# Notebook: a nanobody against a MoaD/ThiS family protein from Ignisphaera

Target, MoaD/ThiS family protein from Ignisphaera: MQLKDMGKSLRININIYMDLAKKLGWKNIELVIDKEKTTFNEILSTVKDLKDAIINQLDDYIILINGLNIKLLKGLETEILGDTTIDIFPPAAGGINKH

Starting nanobody (VHH), numbered like the target straight along the chain: EVQLAESGGGLVEPGGSLRLSCAASGRTFNIYSMGWGRQAPGKQRELVATINNAGQTAYVDSVKGRFTISRDNAKNTVYLQMNSLKPEDTAVYYCNAILGFSGFDASESWGQGTQVTVSS

Here is the predicted structure of the unmutated complex.
């Protein structure tokens, strides 16, 4: 039986930190997405409480896709092509400096 | 508590090269990611390059093909090889480290910076 040609899924782990985790009431979620690829924007849309918390201040957050900052990728349109860890850090307390 | 020490900045002519180094010390076991940012006079700091633990890299578009980030994990040191330098690359270059995962807290640390000036 050759079932190994079934459609691929993406396993996405999202970790959030500090005041963001406290606000939302969770620290980690795992998504299994029945696609070969997706975007950060699509992932964010499936996690509505997270999207609502960060979308209007996205540039204030440190958002890492497998440790690479999305500001150096394609931001919301960054493609997710394999199993992926996403880390989202709010601005450090007293650490955001606008100068 | 991570201290980041940059070196290798200086004055160079357009088309020249510089190699920046950043050594991390202190509680380096928490380092998740390292990189470089820069701040030109009158501008906000921008990220330039980052490197993850697997050695994958990302760059701001204006430096792609000219700058190369690398990392020596054993020394907790990152390098930025800067080739084909242009006057618009003139900035203070800052080393960056993301400290994360342990204990559910994470932070961003920046060094004191090293000046790069590209001028005739």

The structures and binding outcomes below were all computed, not measured, and would need experiments to confirm them.

## I51Y/A58Y

The baseline was the starting design. This variant changed two CDR2 residues of the binder to tyrosine. Ile51 had only grazed the target's Leu68, while Ala58, a very small side chain, had rested against the target's Leu72.

When I51Y/A58Y was introduced into the baseline, binding to the target was predicted to decline sharply. The model gave no dependable placement for either new side chain, so there were no new contacts to read. Two bulky rings in place of smaller residues may have been too much for this stretch of CDR2, but the pair was changed together and neither mutation can be blamed alone. The starting design remained the baseline.

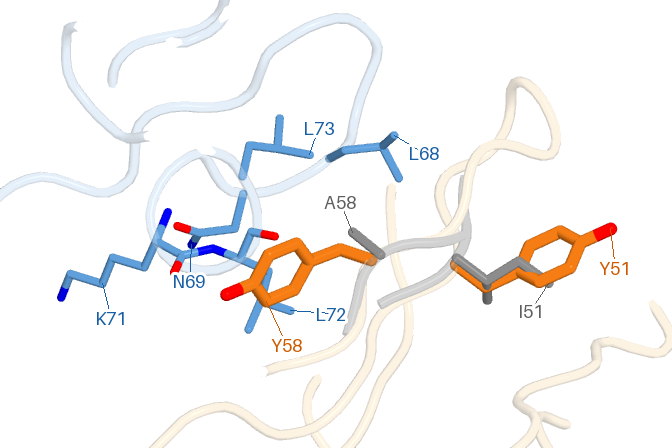
Close-up of I51Y/A58Y laid onto the baseline's pose, with the old side chains gray, the new ones orange and the target's residues, including Leu68 and Leu72, blue. Dashes in these pictures mark polar contacts in a single prediction; only those that persist from model to model count as bonds in the text.

## Q56I

Gln56 sits further along CDR2, where its polar side chain had made only marginal contact with the target's Leu68. The mutation put a nonpolar, branched isoleucine there.

Q56I left the nanobody a weaker predicted binder. Yet Ile56 was modelled lying squarely against Leu68, a firmer contact than glutamine had made. Greasy against greasy is normally a favorable match, so the contacts did not explain the loss. The baseline was unchanged.

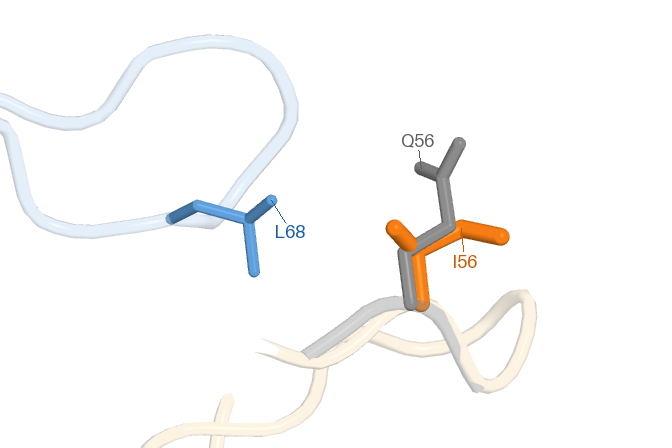
Close-up of Q56I beside the target's Leu68.

## A58P

This variant returned to Ala58 with a single mutation, to proline. In the baseline, the alanine had touched the target's Leu72.

Engagement of the target by the A58P variant was predicted to wane. The contacts again pointed the other way: Pro58 kept Leu72 and added Leu68 and Leu73, and the neighboring Gln56 now also rested against Leu68. A longer list of contacts had come with a worse prediction, and nothing in that list said why. Ala58 stayed in the baseline.

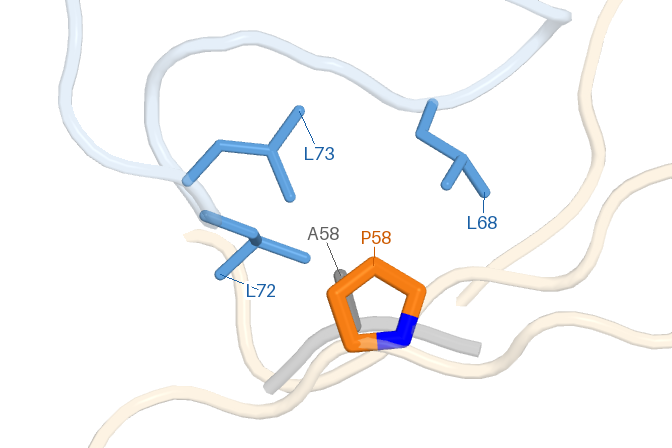
Close-up of A58P with the target's Leu68, Leu72 and Leu73.

## N52M/Y59L

Asn52, in CDR2, had a double role in the baseline. Its side chain hydrogen-bonded to the backbone of the target's Asn66, and it also lay against Gly67 and Leu68. Tyr59, near the end of the same loop, had only brushed Leu72. The variant replaced both with nonpolar residues, methionine and leucine.

The predicted affinity class for N52M/Y59L was badly compromised. Neither new side chain was placed with any confidence. Methionine's nonpolar side chain cannot stand in for asparagine's hydrogen bond, which is a likely part of the loss, though the change at Tyr59 came along with it. Both original residues were kept.

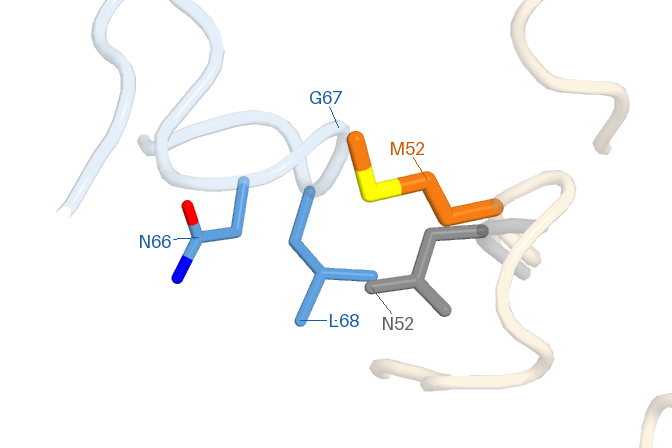
Close-up of N52M, from the N52M/Y59L variant, laid onto the baseline's pose near the target's Asn66, Gly67 and Leu68.

## S33D

Ser33 belongs to CDR1. Its small polar side chain had hydrogen-bonded to the backbone of the target's Gly67. The mutation to aspartate kept the position polar but made it larger and negatively charged.

Affinity for the target after S33D was predicted to be reduced. The bond to Gly67 was gone, and Asp33 was modelled against Leu64 instead. A charged group is a poor partner for a leucine side chain, which probably contributed. Serine remained at position 33 of the baseline.

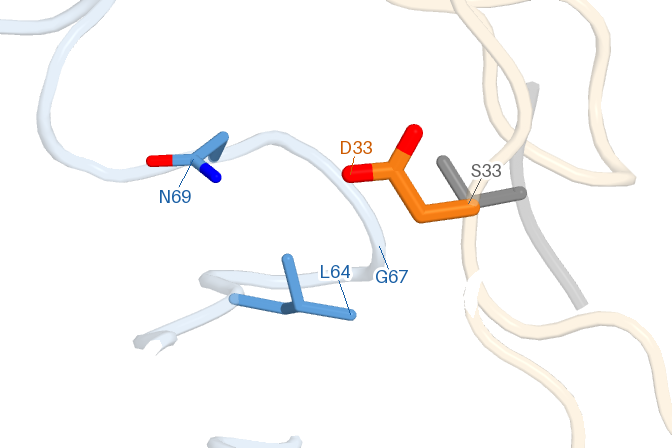
Close-up of S33D with the target's Leu64, Gly67 and Asn69.

## N52L

Here Asn52 was changed alone, to leucine, a side chain of similar size but with no polar group. The residue it replaced had supplied the hydrogen bond to Asn66's backbone and the contacts with Gly67 and Leu68.

When N52L was introduced into the baseline, binding was predicted to decline by a wide margin. The model could not settle on a trustworthy position for Leu52. With no second mutation to share the blame, this variant tied a large predicted loss to position 52 itself. The likely reason is that leucine cannot make asparagine's hydrogen bond. Asn52 stayed.

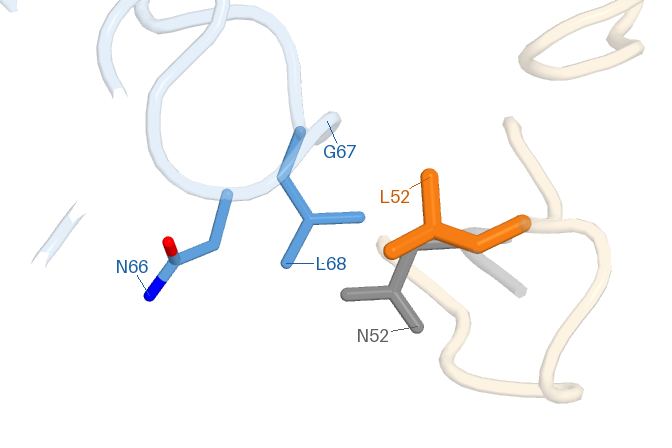
Close-up of N52L near the target's Asn66, Gly67 and Leu68.

## S33H/I51Q

This variant paired a CDR1 mutation with a CDR2 one. Ser33, with its hydrogen bond to Gly67's backbone, became histidine, which is larger and aromatic but still polar. Ile51, at the edge of contact with Leu68, became glutamine.

S33H/I51Q left the nanobody an equally good binder by prediction. The binder's modelled pose shifted. His33 rested against Gly67 without the former hydrogen bond, Gln51 had no lasting contact with the target, and Glu108 in CDR3 lost its contact with Ile62. Because the binder had moved, the even result could reflect compensation elsewhere, and it cannot be divided between the two mutations. With nothing gained, neither was carried forward.

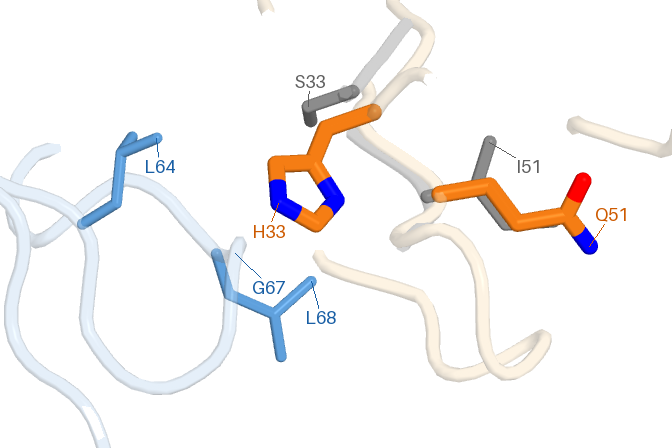
Close-up of S33H/I51Q with the target's Leu64, Gly67 and Leu68.

## I51K/N52L

The same leucine at position 52 was next combined with a lysine at position 51. Ile51 had been a marginal neighbor of Leu68, and Asn52 had held its hydrogen bond to Asn66's backbone.

Engagement of the target by the I51K/N52L variant was predicted to fall away steeply. No reliable arrangement emerged for Lys51 or Leu52. N52L had already shown a large predicted loss by itself, so it could account for this result without any help from lysine. What I51K did remained unknown, and the baseline did not change.

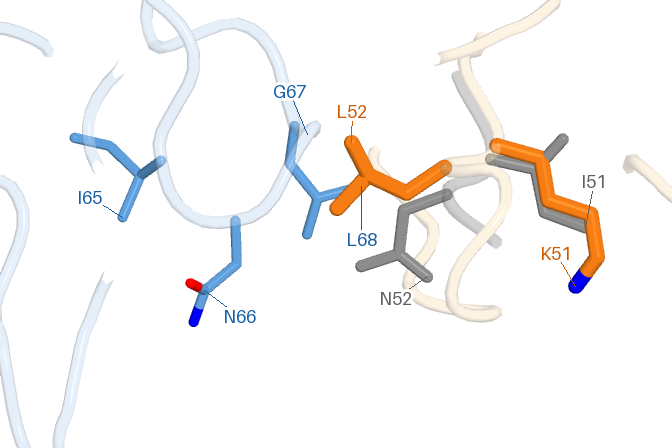
Close-up of I51K/N52L laid onto the baseline's pose near the target's Ile65, Asn66, Gly67 and Leu68.

## T50L/F104W

Two separate parts of the interface changed at once. Thr50, in CDR2, had nestled against the target's Leu68 and Leu72. Phe104, in CDR3, had lain against Lys27. They became leucine and tryptophan, each larger than the residue it replaced.

The predicted affinity class for T50L/F104W was severely compromised. The model offered no credible position for either side chain. Added bulk at two contact points is a plausible cause, but the variant could not show which one mattered. Thr50 and Phe104 stayed in place.

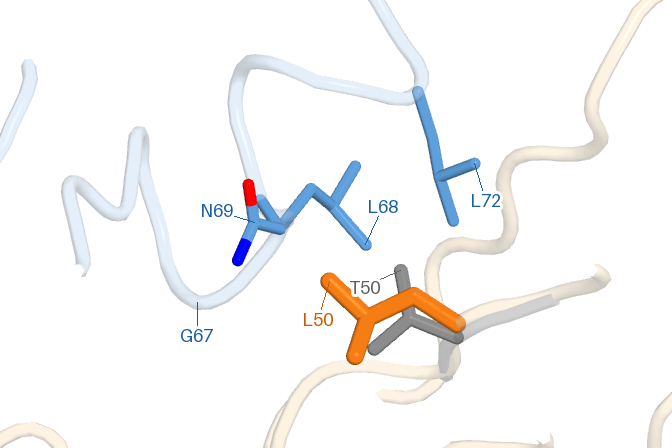
Close-up of T50L, from the T50L/F104W variant, laid onto the baseline's pose near the target's Gly67, Leu68, Asn69 and Leu72.

## N52R/Y59S

Asn52 was tested again, this time with arginine, a long, positively charged residue that can still form hydrogen bonds. Tyr59, with its slight contact to Leu72, became the much smaller serine.

Affinity for the target after N52R/Y59S was predicted to be greatly reduced. Neither Arg52 nor Ser59 could be placed with assurance. Being able to hydrogen-bond was evidently not enough to preserve the prediction. Arginine's extra length and charge may not fit where the shorter, neutral asparagine did, although Y59S clouds the comparison. The baseline kept both original residues.

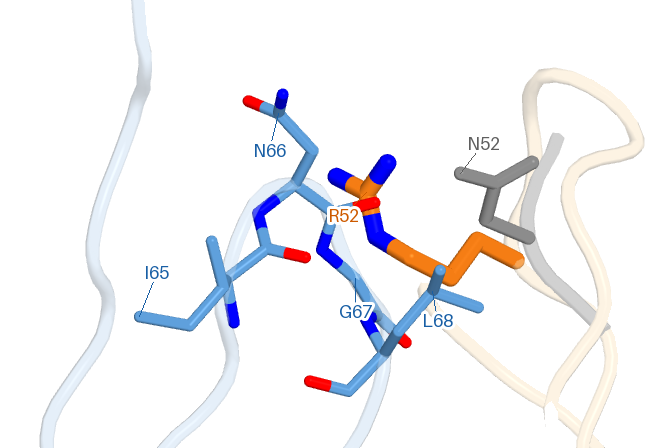
Close-up of N52R, from the N52R/Y59S variant, laid onto the baseline's pose near the target's Ile65, Asn66, Gly67 and Leu68.

## S33L

The mutation at CDR1 position 33 was now to leucine, by itself. It replaced a small polar side chain, bonded to Gly67's backbone, with a larger nonpolar one.

When S33L was introduced into the baseline, binding was predicted to decline heavily. Leu33 had no position the model could vouch for. Leucine cannot form serine's hydrogen bond and is bulkier as well, and either property could have hurt. Ser33 was retained.

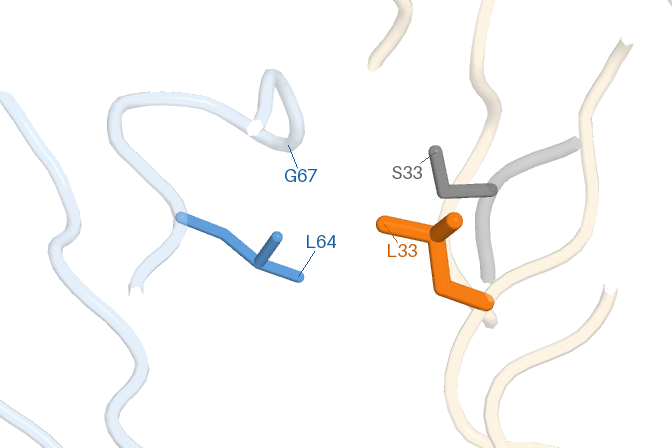
Close-up of S33L with the target's Leu64 and Gly67.

## S33L/T50M

Leucine at position 33 was then joined by methionine at position 50. The baseline's Ser33 had bonded to the backbone of Gly67, and its Thr50 had touched Leu68 and Leu72.

S33L/T50M left the nanobody a far weaker predicted binder. This time the side chains could be placed. Leu33 lay against Leu64 and Gly67, Met50 touched Asn69 and Leu72 but not Leu68, and Phe101 in CDR3 gained a contact with Phe89. These nonpolar contacts did not rescue the prediction. S33L alone had already brought a large loss, so the share due to T50M could not be read. The starting design was still the baseline.

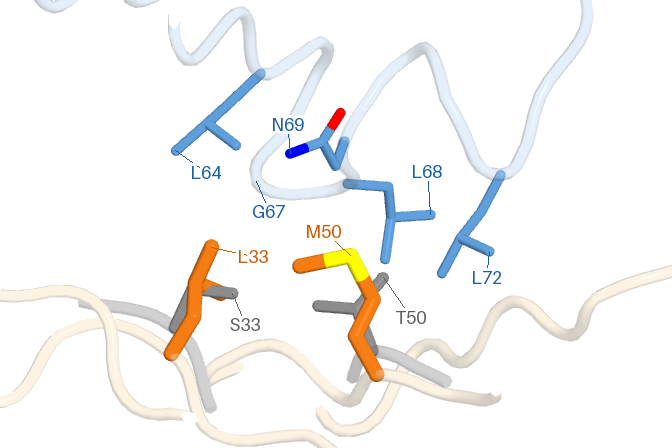
Close-up of S33L/T50M with the target's Leu64, Gly67, Leu68, Asn69 and Leu72.

## Y59R

Tyr59 had so far changed only alongside Asn52. Here it was mutated alone, to arginine. The tyrosine had done no more than skim Leu72.

Engagement of the target by the Y59R variant was predicted to wane. Arg59 skimmed Leu72 just as lightly, so the contacts themselves had hardly changed. The swap did trade an aromatic ring for a positive charge next to a nonpolar leucine, which may be less welcome there. Tyr59 stayed.

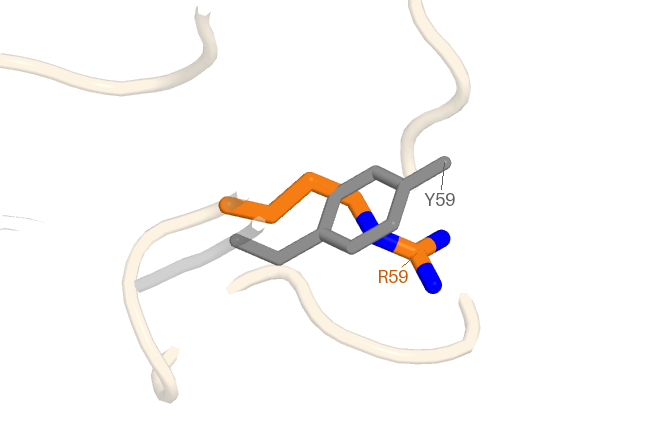
Close-up of Y59R, with no target residue near enough to be drawn.

## T28I/G103D

Both of these positions lay outside the direct interface. Thr28, in CDR1, and Gly103, in CDR3, had no lasting contact with the target. They became isoleucine and aspartate.

The predicted affinity class for T28I/G103D was improved. Neither new side chain gained a lasting contact, so the effect was not a direct one. One possibility is that Asp103's negative charge helps at a distance, since its neighbor Phe104 lies near the target's positively charged Lys27. The two mutations were never separated, and Ile28 could equally be responsible. Both were carried forward, and the baseline was now the starting design plus T28I/G103D.

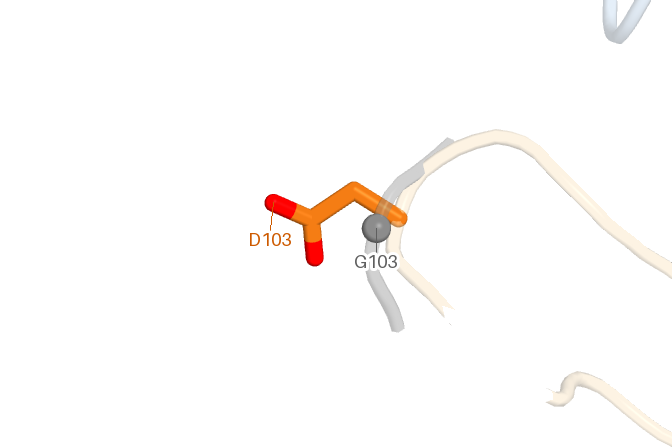
Close-up of G103D, from the T28I/G103D variant, with no target residue near enough to be drawn.

## Y32F/E108Y

In the new baseline, CDR1's Tyr32 lay against the target's Tyr17 and Phe89, and CDR3's Glu108 touched Ile62. The variant removed tyrosine's hydroxyl by changing it to phenylalanine, and replaced the charged glutamate with an aromatic tyrosine.

Affinity for the target after Y32F/E108Y was predicted to be reduced, even though the contacts multiplied. Phe32 kept Tyr17 and Phe89 and added Asp87. Tyr108 reached Met18, Ile62, Phe89, Ala92 and Ile96, and hydrogen-bonded to the backbone of Pro90. Ile98, Phe104 and Trp110 each gained a contact too. None of this explained the weaker prediction, and it was a clear reminder that more contact need not mean tighter binding. Neither mutation was kept.

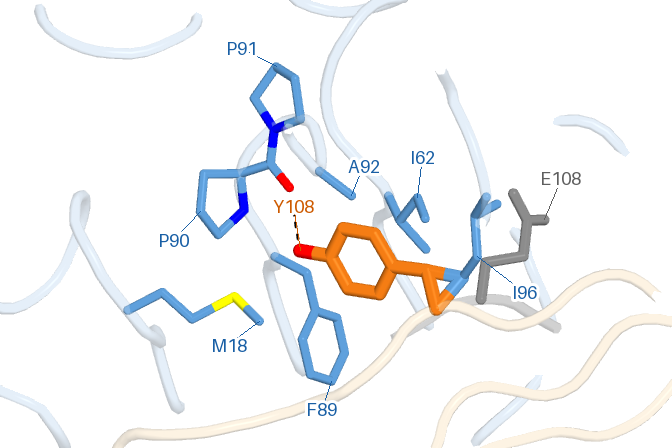
Close-up of E108Y, from the Y32F/E108Y variant, with target residues including Met18, Ile62, Phe89, Pro90 and Ile96.

## Y32I

Position 32 changed again, now alone and to isoleucine, which is nonpolar, branched and smaller than tyrosine. The tyrosine had been resting on Tyr17 and Phe89.

When Y32I was introduced into the baseline, binding to the target was predicted to improve. Ile32 gave up Tyr17, kept Phe89 and took on Leu64 and Asp87. Around it, Ser33 moved from Leu64 to Gly67, Ile98 gained Leu64 and Phe104 gained Asn15, while Glu108 lost Ile62. A compact nonpolar side chain probably suits the surface formed by Leu64 and Phe89. Y32I joined T28I/G103D in the baseline.

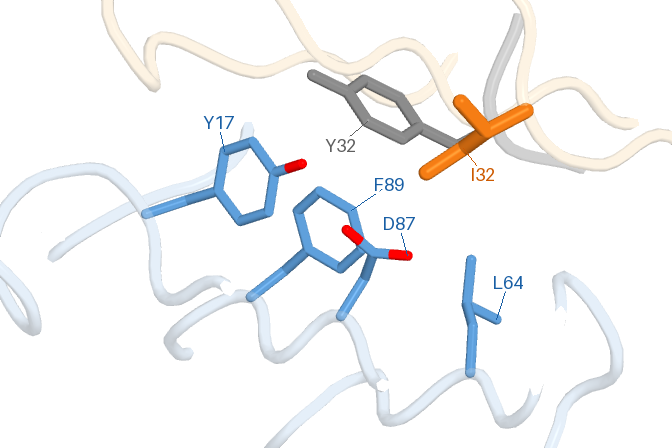
Close-up of Y32I with the target's Tyr17, Leu64, Asp87 and Phe89.

## M34V

Met34, at the end of CDR1, had no lasting contact with the target. The mutation exchanged it for valine, a shorter nonpolar residue.

M34V left the nanobody an equally good binder by prediction. Val34 made no lasting contact either. The only difference was next door, where Ser33 leaned on Leu64 instead of Gly67. One nonpolar residue had replaced another away from the target, which fits a neutral result. Met34 was kept.

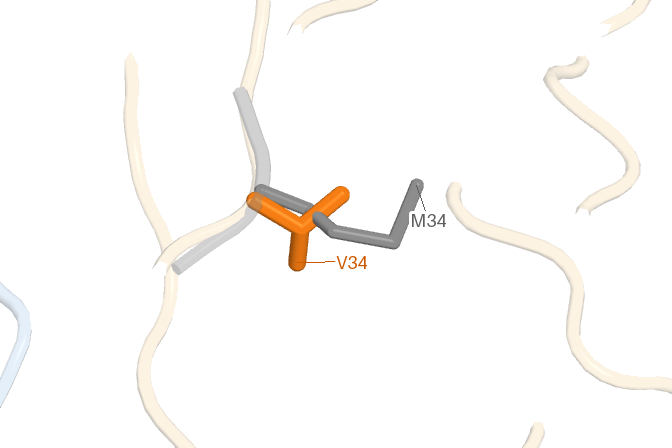
Close-up of M34V, with no target residue near enough to be drawn.

## I51F

Ile51 had been changed before only with a partner. Now it was mutated alone, to phenylalanine. The isoleucine had sat at the margin of Gly67 and Leu68.

Engagement of the target by the I51F variant was predicted to wane. Phe51 had the same slight contact with the same two residues, so the contact list offered no explanation. The larger aromatic ring may simply be harder to accommodate in this part of CDR2. Ile51 remained.

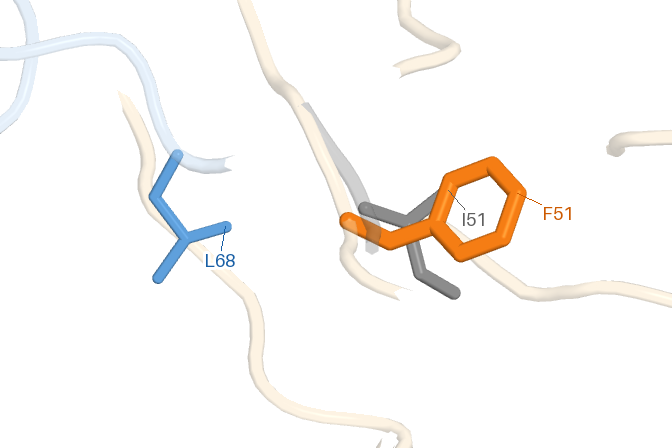
Close-up of I51F beside the target's Leu68.

## T57Y/A106P

This variant joined a CDR2 mutation to a CDR3 one. Thr57 had barely met Leu68. Ala106, small as it is, had touched Tyr17, Met18, Phe89 and Ile96.

The predicted affinity class for T57Y/A106P was compromised. Tyr57 added nothing firm at Leu68, and Pro106 kept Tyr17 and Phe89 but lost Met18 and Ile96. Asp105 gained Tyr17 and a hydrogen bond to Met18's backbone, and Glu108 regained Ile62. Against that, Ile32 lost Leu64, Ile98 lost Ile62 and Phe104 lost Asn15. The lost nonpolar contacts may have outweighed the gains, but the two mutations remain entangled. Neither was adopted.

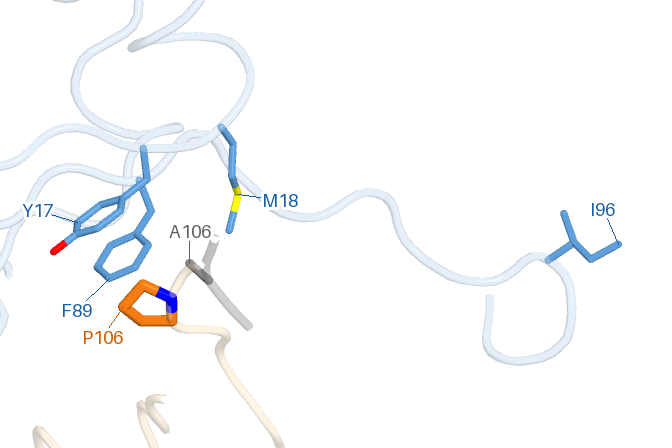
Close-up of A106P, from the T57Y/A106P variant, with the target's Tyr17, Met18, Phe89 and Ile96.

## The best design: T28I/Y32I/G103D

The last baseline was the overall best, with a better predicted ranking than the starting design and a confidently modelled interface. It differed from the start by three mutations.

Final nanobody: EVQLAESGGGLVEPGGSLRLSCAASGRIFNIISMGWGRQAPGKQRELVATINNAGQTAYVDSVKGRFTISRDNAKNTVYLQMNSLKPEDTAVYYCNAILGFSDFDASESWGQGTQVTVSS

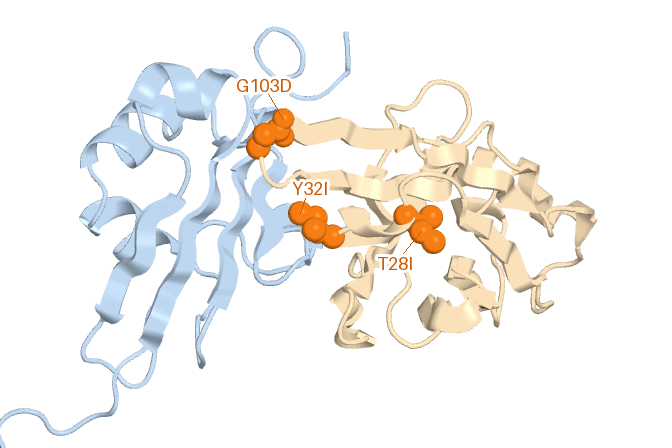
The whole final complex, with the target pale blue, the binder pale orange and the side chains that differ from the start shown as orange spheres.

## What this target wants from a binder

The predictions favor a binder that sets small polar groups against the target's Asn66–Gly67 backbone and compact nonpolar ones against its leucines and Phe89.

Asn52 was the most demanding position. Its side chain bonds to Asn66's backbone, and leucine, methionine and arginine all came with large predicted losses, though only leucine was tested alone. Ser33 makes a similar bond to Gly67. Aspartate and especially leucine did worse there, while histidine held level in combination with I51Q, so a neutral polar residue seems the safer choice.

At position 32, isoleucine was favored over tyrosine, facing Leu64, Asp87 and Phe89. Ile98 adds nonpolar contact with Ile62, Leu64 and Phe89. Phe104 reaches Lys27 and its surroundings, and its backbone bonds to the backbone of Met18. Thr50 and Ala58 meet the leucine patch around Leu68 and Leu72, where none of the larger replacements helped, although only A58P was tested alone.

Bulk at position 51 is best avoided, since phenylalanine alone was predicted to weaken binding. So is arginine at position 59. T28I/G103D suggests that residues without direct contact can still matter, but which of the two helped is unresolved. Finally, Q56I, A58P and Y32F/E108Y all gained contacts and still fared worse, so added contact alone is a poor guide to what this surface will accept.